Mutations in a minibinder against an EthD domain-containing protein

The target was an EthD domain-containing protein from an Actinomycetes bacterium.

Target sequence: MICFLSARRLKPGAFDDFRRAWEPERWPPEAIRAYHLSSPDDENLVVSFGLYEGGLADRERIRDGHGDDAGRLNRIADHVEETLLEGVFEVVEEVEPAGA

Starting binder sequence: SKVEEEIEKVKQQFKELLEKVENADPDEGVFKYKRQAFKLVYKLNKLLKEAGDEEGLEILKYFMTDISYAINLEEAAETLKEFLKAIS

Predicted complex (target, then binder):
Amino acid sequence: MICFLSARRLKPGAFDDFRRAWEPERWPPEAIRAYHLSSPDDENLVVSFGLYEGGLADRERIRDGHGDDAGRLNRIADHVEETLLEGVFEVVEEVEPAGA
Amino acid sequence: SKVEEEIEKVKQQFKELLEKVENADPDEGVFKYKRQAFKLVYKLNKLLKEAGDEEGLEILKYFMTDISYAINLEEAAETLKEFLKAIS
């Protein structure tokens, strides 16, 4: 399981435009779930991440499974003030709460 | 022109970034250099749009996705080298 994660500061008031630009043409079969997190202290600080089946060696194929990912990142760029963190992460542990 | 001068300044900043990545302490990791790369990406993207440089925008578009998916210093350096060759 891998995670594509970006922490971004958006331009003021840009969340709706960012969200539309962020939407991929399709989801690859490896896609499990995605999230957008906002900070209650800074509404323009957004952490976005997606969880995917597969390993780090699959990351480019999985990226390409979204369609024109280069075009998508280029559209996202119009709404971003700063990228604080950008990466592909390996999920090294899933923790199930007691009683799951 | 002024826009073209600023573009050349940003290209030079990408060259300096590549040198930093090539000389980086492995303990620093790749993420701080990716953050620096994205600062330059947003600056260059704006300048290339102002200049109407569609070829430059296409090259930058592919760099953006490649640097996003780099997971270590070696991949970041390779991506920067290919970018600098393409946009020169």
């Amino acid at each position: 399981m891998i995670c594509f994660l970006s922490a971004r500061r958006l331009k003021p008031g840009a969340f709706d435009d960012f969200r539309r630009a962020w939407e991929p043409e399709r989801w690859p079969p490896e896609a499990i779930r995605a999230y957008h997190l906002s900070s209650p202290d800074d509404e323009n600080l957004v952490v976005s991440f997606g969880l995917y089946e597969g390993g780090l060696a699959d990351r480019e194929r999985i990226r390409d499974g979204h369609g024109d990912d280069a075009g998508r990142l280029n559209r996202i760029a119009d709404h971003v003030e700063e990228t604080l963190l950008e990466g592909v992460f390996e999920v090294v542990e899933e923790v199930e709460p007691a009683g799951a | 022109s002024k826009v073209e001068e600023e573009i050349e300044k940003v290209k030079q900043q990408f060259k300096e970034l590549l040198e930093k990545v090539e000389n980086a302490d492995p303990d620093e990791g790749v993420f701080k250099y990716k953050r620096q790369a994205f600062k330059l990406v947003y600056k260059l993207n704006k300048l290339l749009k102002e200049a109407g440089d569609e070829e430059g925008l296409e090259i930058l578009k592919y760099f953006m996705t490649d640097i996003s998916y780099a997971i270590n210093l070696e991949e970041a350096a390779e991506t920067l080298k290919e970018f600098l060759k393409a946009i020169s």

All structures and effects on binding described here were computed, not measured in a laboratory.

The first mutant changed binder asparagine 45 to histidine and threonine 65 to serine, and was predicted to be strongly favorable for binding. In helix 2, Asn45 had only grazed the target, whereas His45 hydrogen-bonded to target Asn74 and packed against Ala77. In helix 3, Ser65 kept threonine's hydrogen bond to target Asp69 and contact with Ala70. The new histidine contacts offered the likelier explanation, although neither mutation was tested alone. This mutant became the baseline.

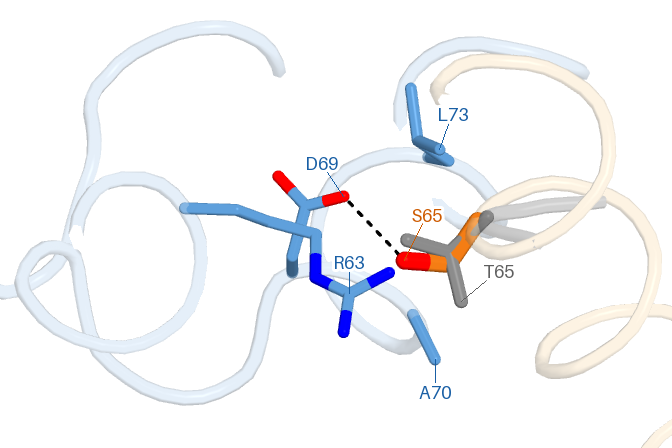
Threonine 65 to serine near target Arg63, Asp69, Ala70 and Leu73, with the old side chain gray, the new one orange and target residues blue. Throughout, dashed lines are the polar contacts of just the one model drawn; the text counts only contacts that most of the models share.

When phenylalanine 38 to methionine and tyrosine 69 to valine were applied, predicted binding fell sharply. Met38 kept the contact with target Thr83 but lost Glu86. Binder Tyr69, in helix 3, had packed against target Phe4, Arg59, Arg63 and Val88. Valine kept the backbone hydrogen bond to Arg59 but packed only against the last two. Losing either broad aromatic surface could have been costly.

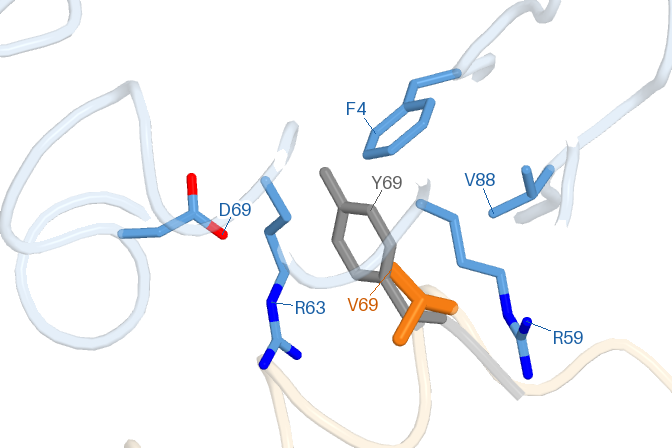
Tyrosine 69 to valine, with target Phe4, Arg59, Arg63 and Val88.

With tyrosine 42 to methionine and lysine 61 to asparagine, the binder was expected to bind much less tightly. Tyr42, in helix 2, had covered target Ala77, Val80, Glu82 and Thr83 and hydrogen-bonded to Thr83. Methionine, lacking both ring and hydroxyl, reached only Val80. Asn61 preserved lysine's contacts and added a hydrogen bond to target Asn74, so suspicion fell mainly on the missing tyrosine.

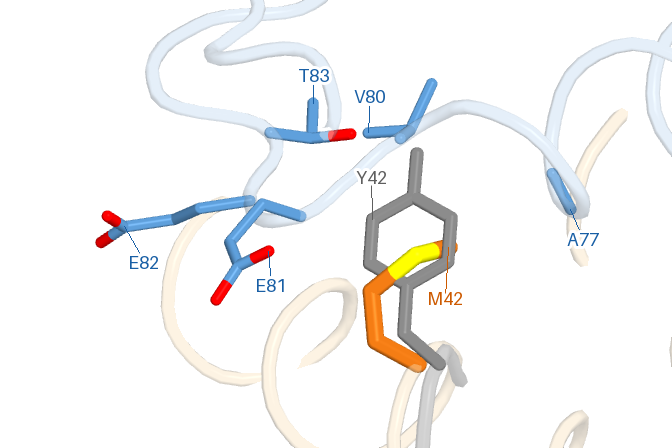
Tyrosine 42 to methionine, with target Ala77, Val80, Glu82 and Thr83.

The mutant combining serine 65 to glutamate and serine 68 to threonine performed far worse than the baseline in the model. Glu65 formed a salt bridge with target Arg63 but lay near the like charges of target Asp64 and Asp69, and binder Asp66 lost its own bridge to Arg63. Thr68 added packing against target Leu73 but lacked serine's hydrogen bond to Glu86. Charge repulsion and the lost bonds may all have contributed.

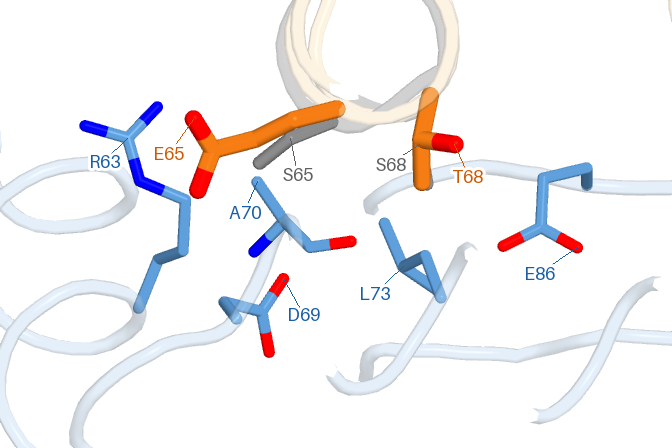
Serine 65 to glutamate and serine 68 to threonine, with target Arg63, Asp69, Leu73 and Glu86.

Phenylalanine 31 to alanine, together with binder glutamate 82 to aspartate, had essentially no predicted effect, and the baseline was kept. Phe31, in helix 2, had rested against target Leu85, Glu86 and Phe89, while alanine merely brushed Leu85. Neither acid at binder position 82 touched the target consistently. Despite its contacts, the ring appeared dispensable.

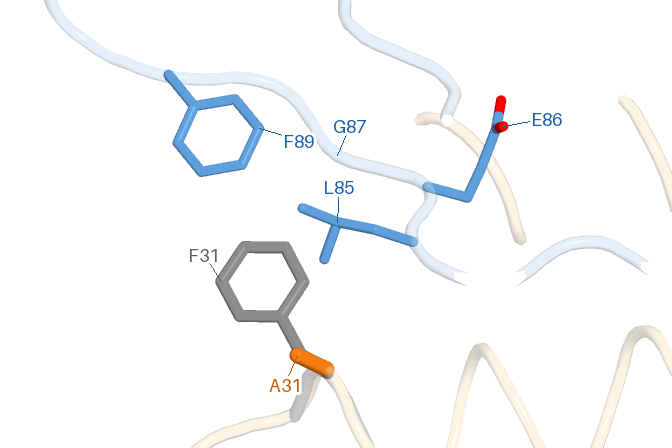
Phenylalanine 31 to alanine, with target Leu85, Glu86 and Phe89.

When arginine 35 to asparagine and histidine 45 to phenylalanine were introduced, computed binding dropped steeply. Arg35, in helix 2, had formed a salt bridge with target Glu82 and packed against Leu84, but the shorter, neutral asparagine hardly reached the target. Phe45 lay against target Ala77 and Asp78 but could not make histidine's hydrogen bond to Asn74. Each mutation removed a polar interaction, and their costs could not be separated.

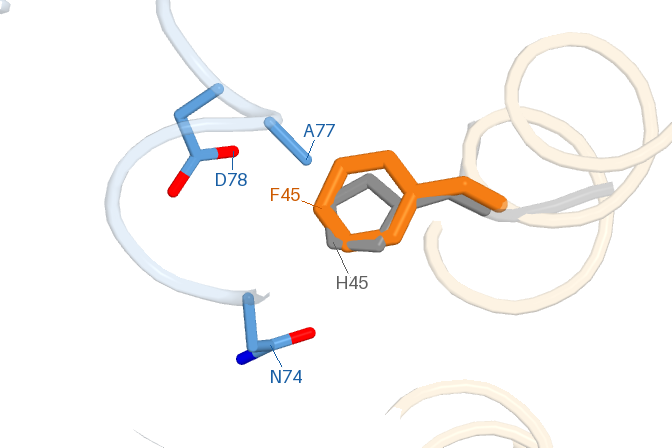
Histidine 45 to phenylalanine, with target Asn74, Ala77 and Asp78.

With tyrosine 62 to valine and isoleucine 71 to valine, the binder was expected to bind less tightly. In helix 3, Val62 retained little of tyrosine's packing against target Ala70. In the following loop, Val71 still touched target Arg59, as isoleucine had. Both side chains were smaller, so reduced packing was a plausible cause.

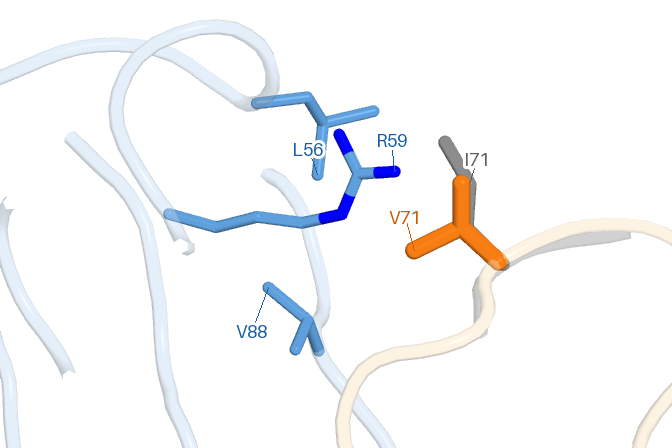
Isoleucine 71 to valine, with target Leu56, Arg59 and Val88.

The mutant carrying lysine 49 to glutamate and serine 65 to asparagine fared far worse than the baseline in the prediction. Lys49, in helix 2, had formed a salt bridge with target Asp78, and glutamate put a like charge there instead. Asn65 kept the hydrogen bond to target Asp69 and gained contacts with Arg63 and Leu73, while binder His45 lost its packing against Ala77. Repulsion from Asp78 was the most evident liability, though a cost from the larger residue at 65 was not excluded.

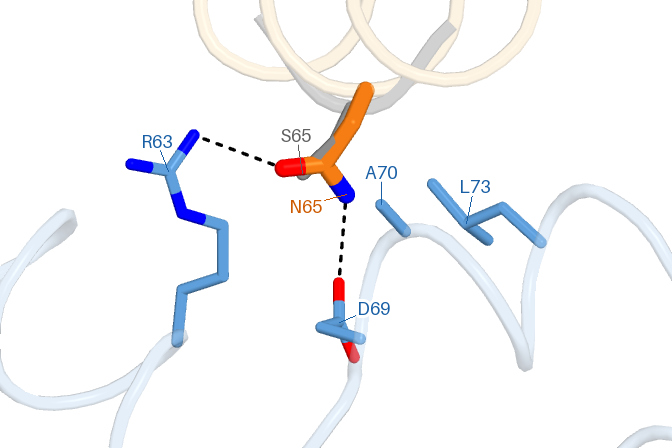
Serine 65 to asparagine, with target Arg63, Asp69, Ala70 and Leu73.

Binder glutamate 82 to aspartate, on its own, was predicted to be neutral and was not retained. This helix 4 position made no lasting contact with the target in either form, and the mutation preserved its charge.

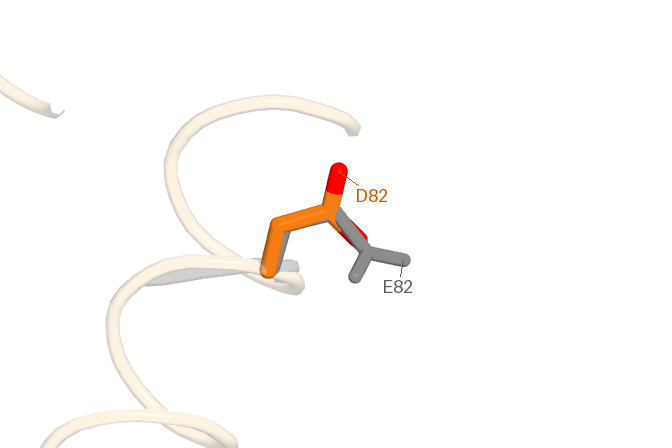
Binder glutamate 82 to aspartate, with no target residue near enough to be drawn.

When binder tyrosine 69 to aspartate was applied, predicted binding went down markedly. Aspartate gained a salt bridge with target Arg63, but gave up the packing against Phe4, Arg59 and Val88 and sat near the negative charge of Glu60. Binder Ser65 also lost its hydrogen bond to target Asp69, and binder Asp66 its salt bridge. Together with the valine mutant, this suggested that the site needed a large ring more than a charge partner for its arginines.

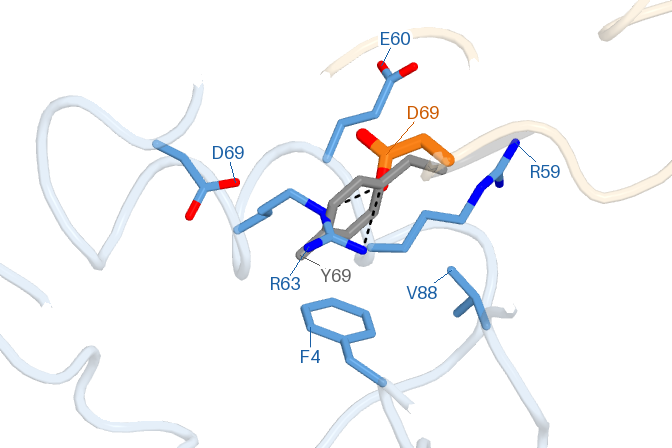
Tyrosine 69 to aspartate, with target Phe4, Arg59, Glu60, Arg63 and Val88.

With lysine 61 to glycine, the binder was expected to bind more tightly. Lysine, in helix 3, had packed against target Ala70 and Asn74, which glycine scarcely touched. However, binder Leu57 gained a backbone hydrogen bond to Asn74, and binder Ser65 shifted its packing from target Ala70 to Asp69. Removing the long side chain may have let the helix settle more favorably against the target. This mutant became the new baseline.

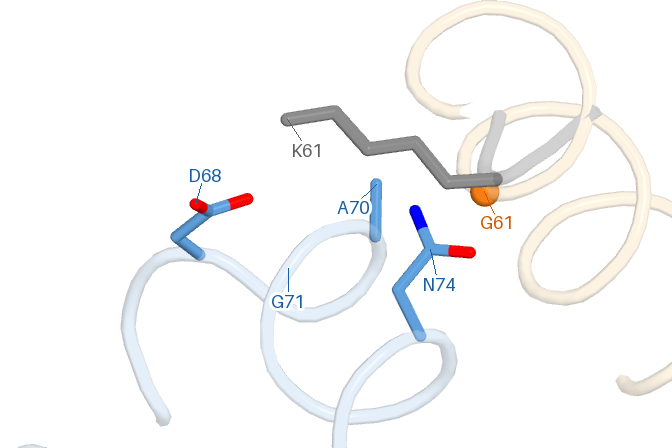
Lysine 61 to glycine, with target Ala70, Gly71 and Asn74.

The single serine 65 to glutamate mutant performed worse than the new baseline in the model. Ser65 now hydrogen-bonded to both target Arg63 and Asp69. Glutamate exchanged these bonds for a salt bridge with Arg63 and again lay near target Asp64 and Asp69. The acidic surroundings apparently outweighed the one favorable charge pair.

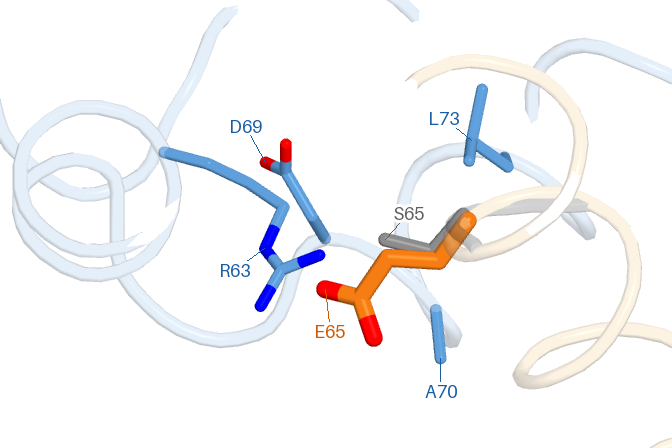
Serine 65 to glutamate, with target Arg63, Asp69, Ala70 and Leu73.

Aspartate 66 to serine had no clear effect on predicted binding and was not carried forward. Asp66, in helix 3, had formed a salt bridge with target Arg63, which serine only skimmed. That bridge therefore seemed to add little, and its loss probably did not explain the earlier declines.

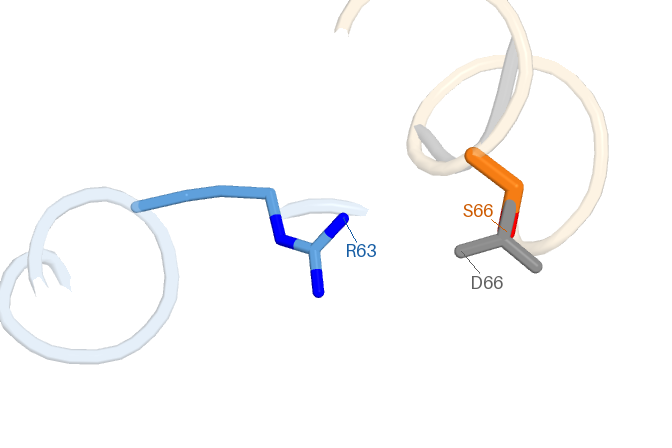
Aspartate 66 to serine, with target Arg63.

When phenylalanine 31 to leucine was introduced, computed binding stayed flat, and the baseline was unchanged. Leucine kept the hydrophobic contacts with target Leu85 and Phe89 and lost the one with Glu86. As with alanine, the result suggested that this position did not need a ring.

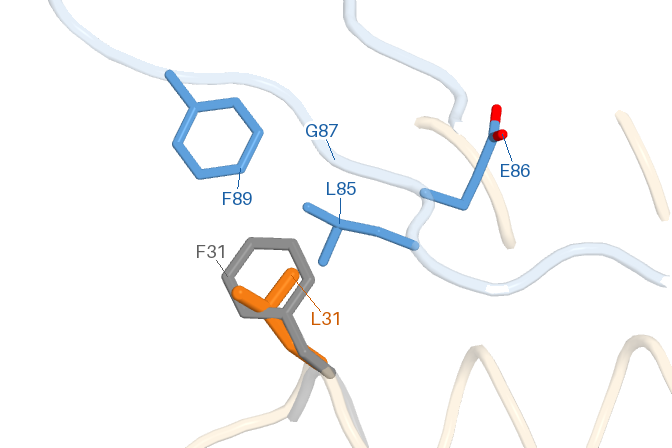
Phenylalanine 31 to leucine, with target Leu85, Glu86 and Phe89.

With lysine 49 to serine and leucine 57 to methionine, the binder was expected to bind about as tightly as before, and neither was kept. Ser49 lost the salt bridge with target Asp78. Met57, in helix 3, preserved the backbone hydrogen bond to target Asn74, which requires no particular side chain. Unless the two effects cancelled, the bridge was expendable, and the earlier Glu49 mutant more likely suffered from repulsion or from Asn65.

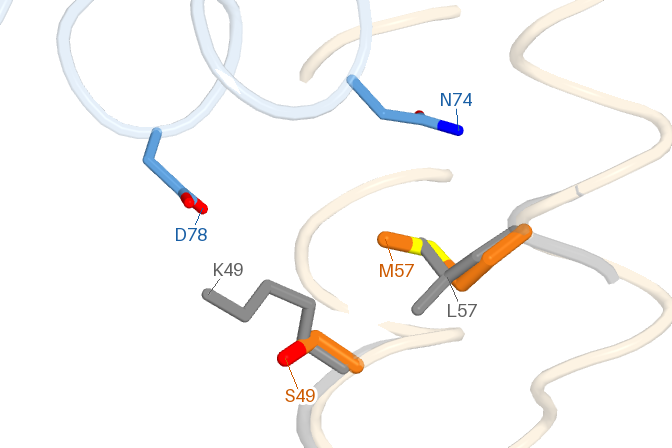
Lysine 49 to serine and leucine 57 to methionine, with target Asn74 and Asp78.

The serine 65 to aspartate mutant performed worse than the baseline in the prediction. Aspartate formed a salt bridge with target Arg63 and touched Leu73, but lost serine's hydrogen bonds and placed a negative charge beside target Asp69. Both acids thus carried a penalty here, which pointed to charge more than length.

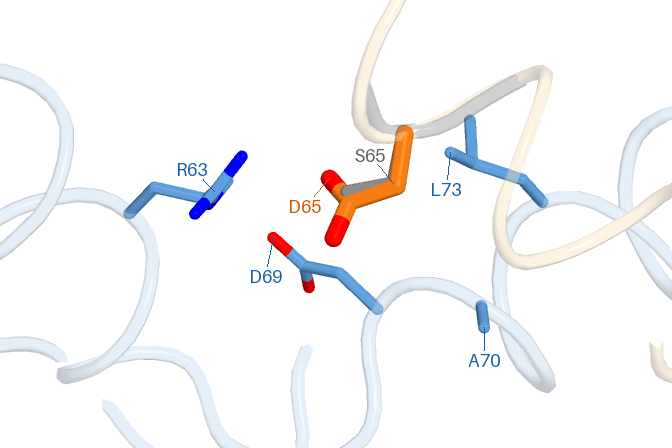
Serine 65 to aspartate, with target Arg63, Asp69, Ala70 and Leu73.

The best design overall combined asparagine 45 to histidine, lysine 61 to glycine and threonine 65 to serine. Its interface was modelled with confidence, and it was predicted to bind far better than the starting binder.

Final binder sequence: SKVEEEIEKVKQQFKELLEKVENADPDEGVFKYKRQAFKLVYKLHKLLKEAGDEEGLEILGYFMSDISYAINLEEAAETLKEFLKAIS

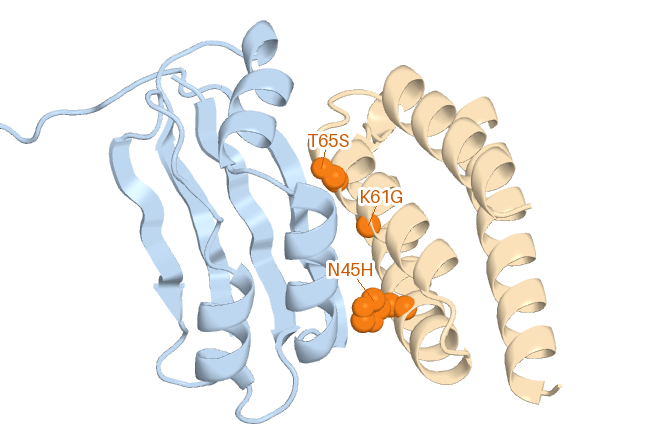
The final complex, with the target pale blue, the binder pale orange and side chains that differ from the start as orange spheres.

Overall, the predictions favored a large aromatic residue at binder position 69, against target Phe4, Arg59, Arg63 and Val88. They also favored a small, neutral hydrogen-bonding residue at 65, between target Arg63 and Asp69, and glycine over lysine at 61. Evidence from paired mutations, which was less certain, supported keeping the rings of binder Phe38 and Tyr42 beside target Thr83, along with Arg35 for target Glu82, His45 for target Asn74, Ser68 for target Glu86, and the bulk of Tyr62 and Ile71. Binder positions 31, 66 and 82 tolerated the substitutions tried, as did 49 and 57 when changed together to neutral residues. The predictions argued against shrinking the aromatics at 38, 42 and 69, and against acids at 65, 69 and probably 49, where the target had negative charges nearby, even when an acid gained a salt bridge with target Arg63.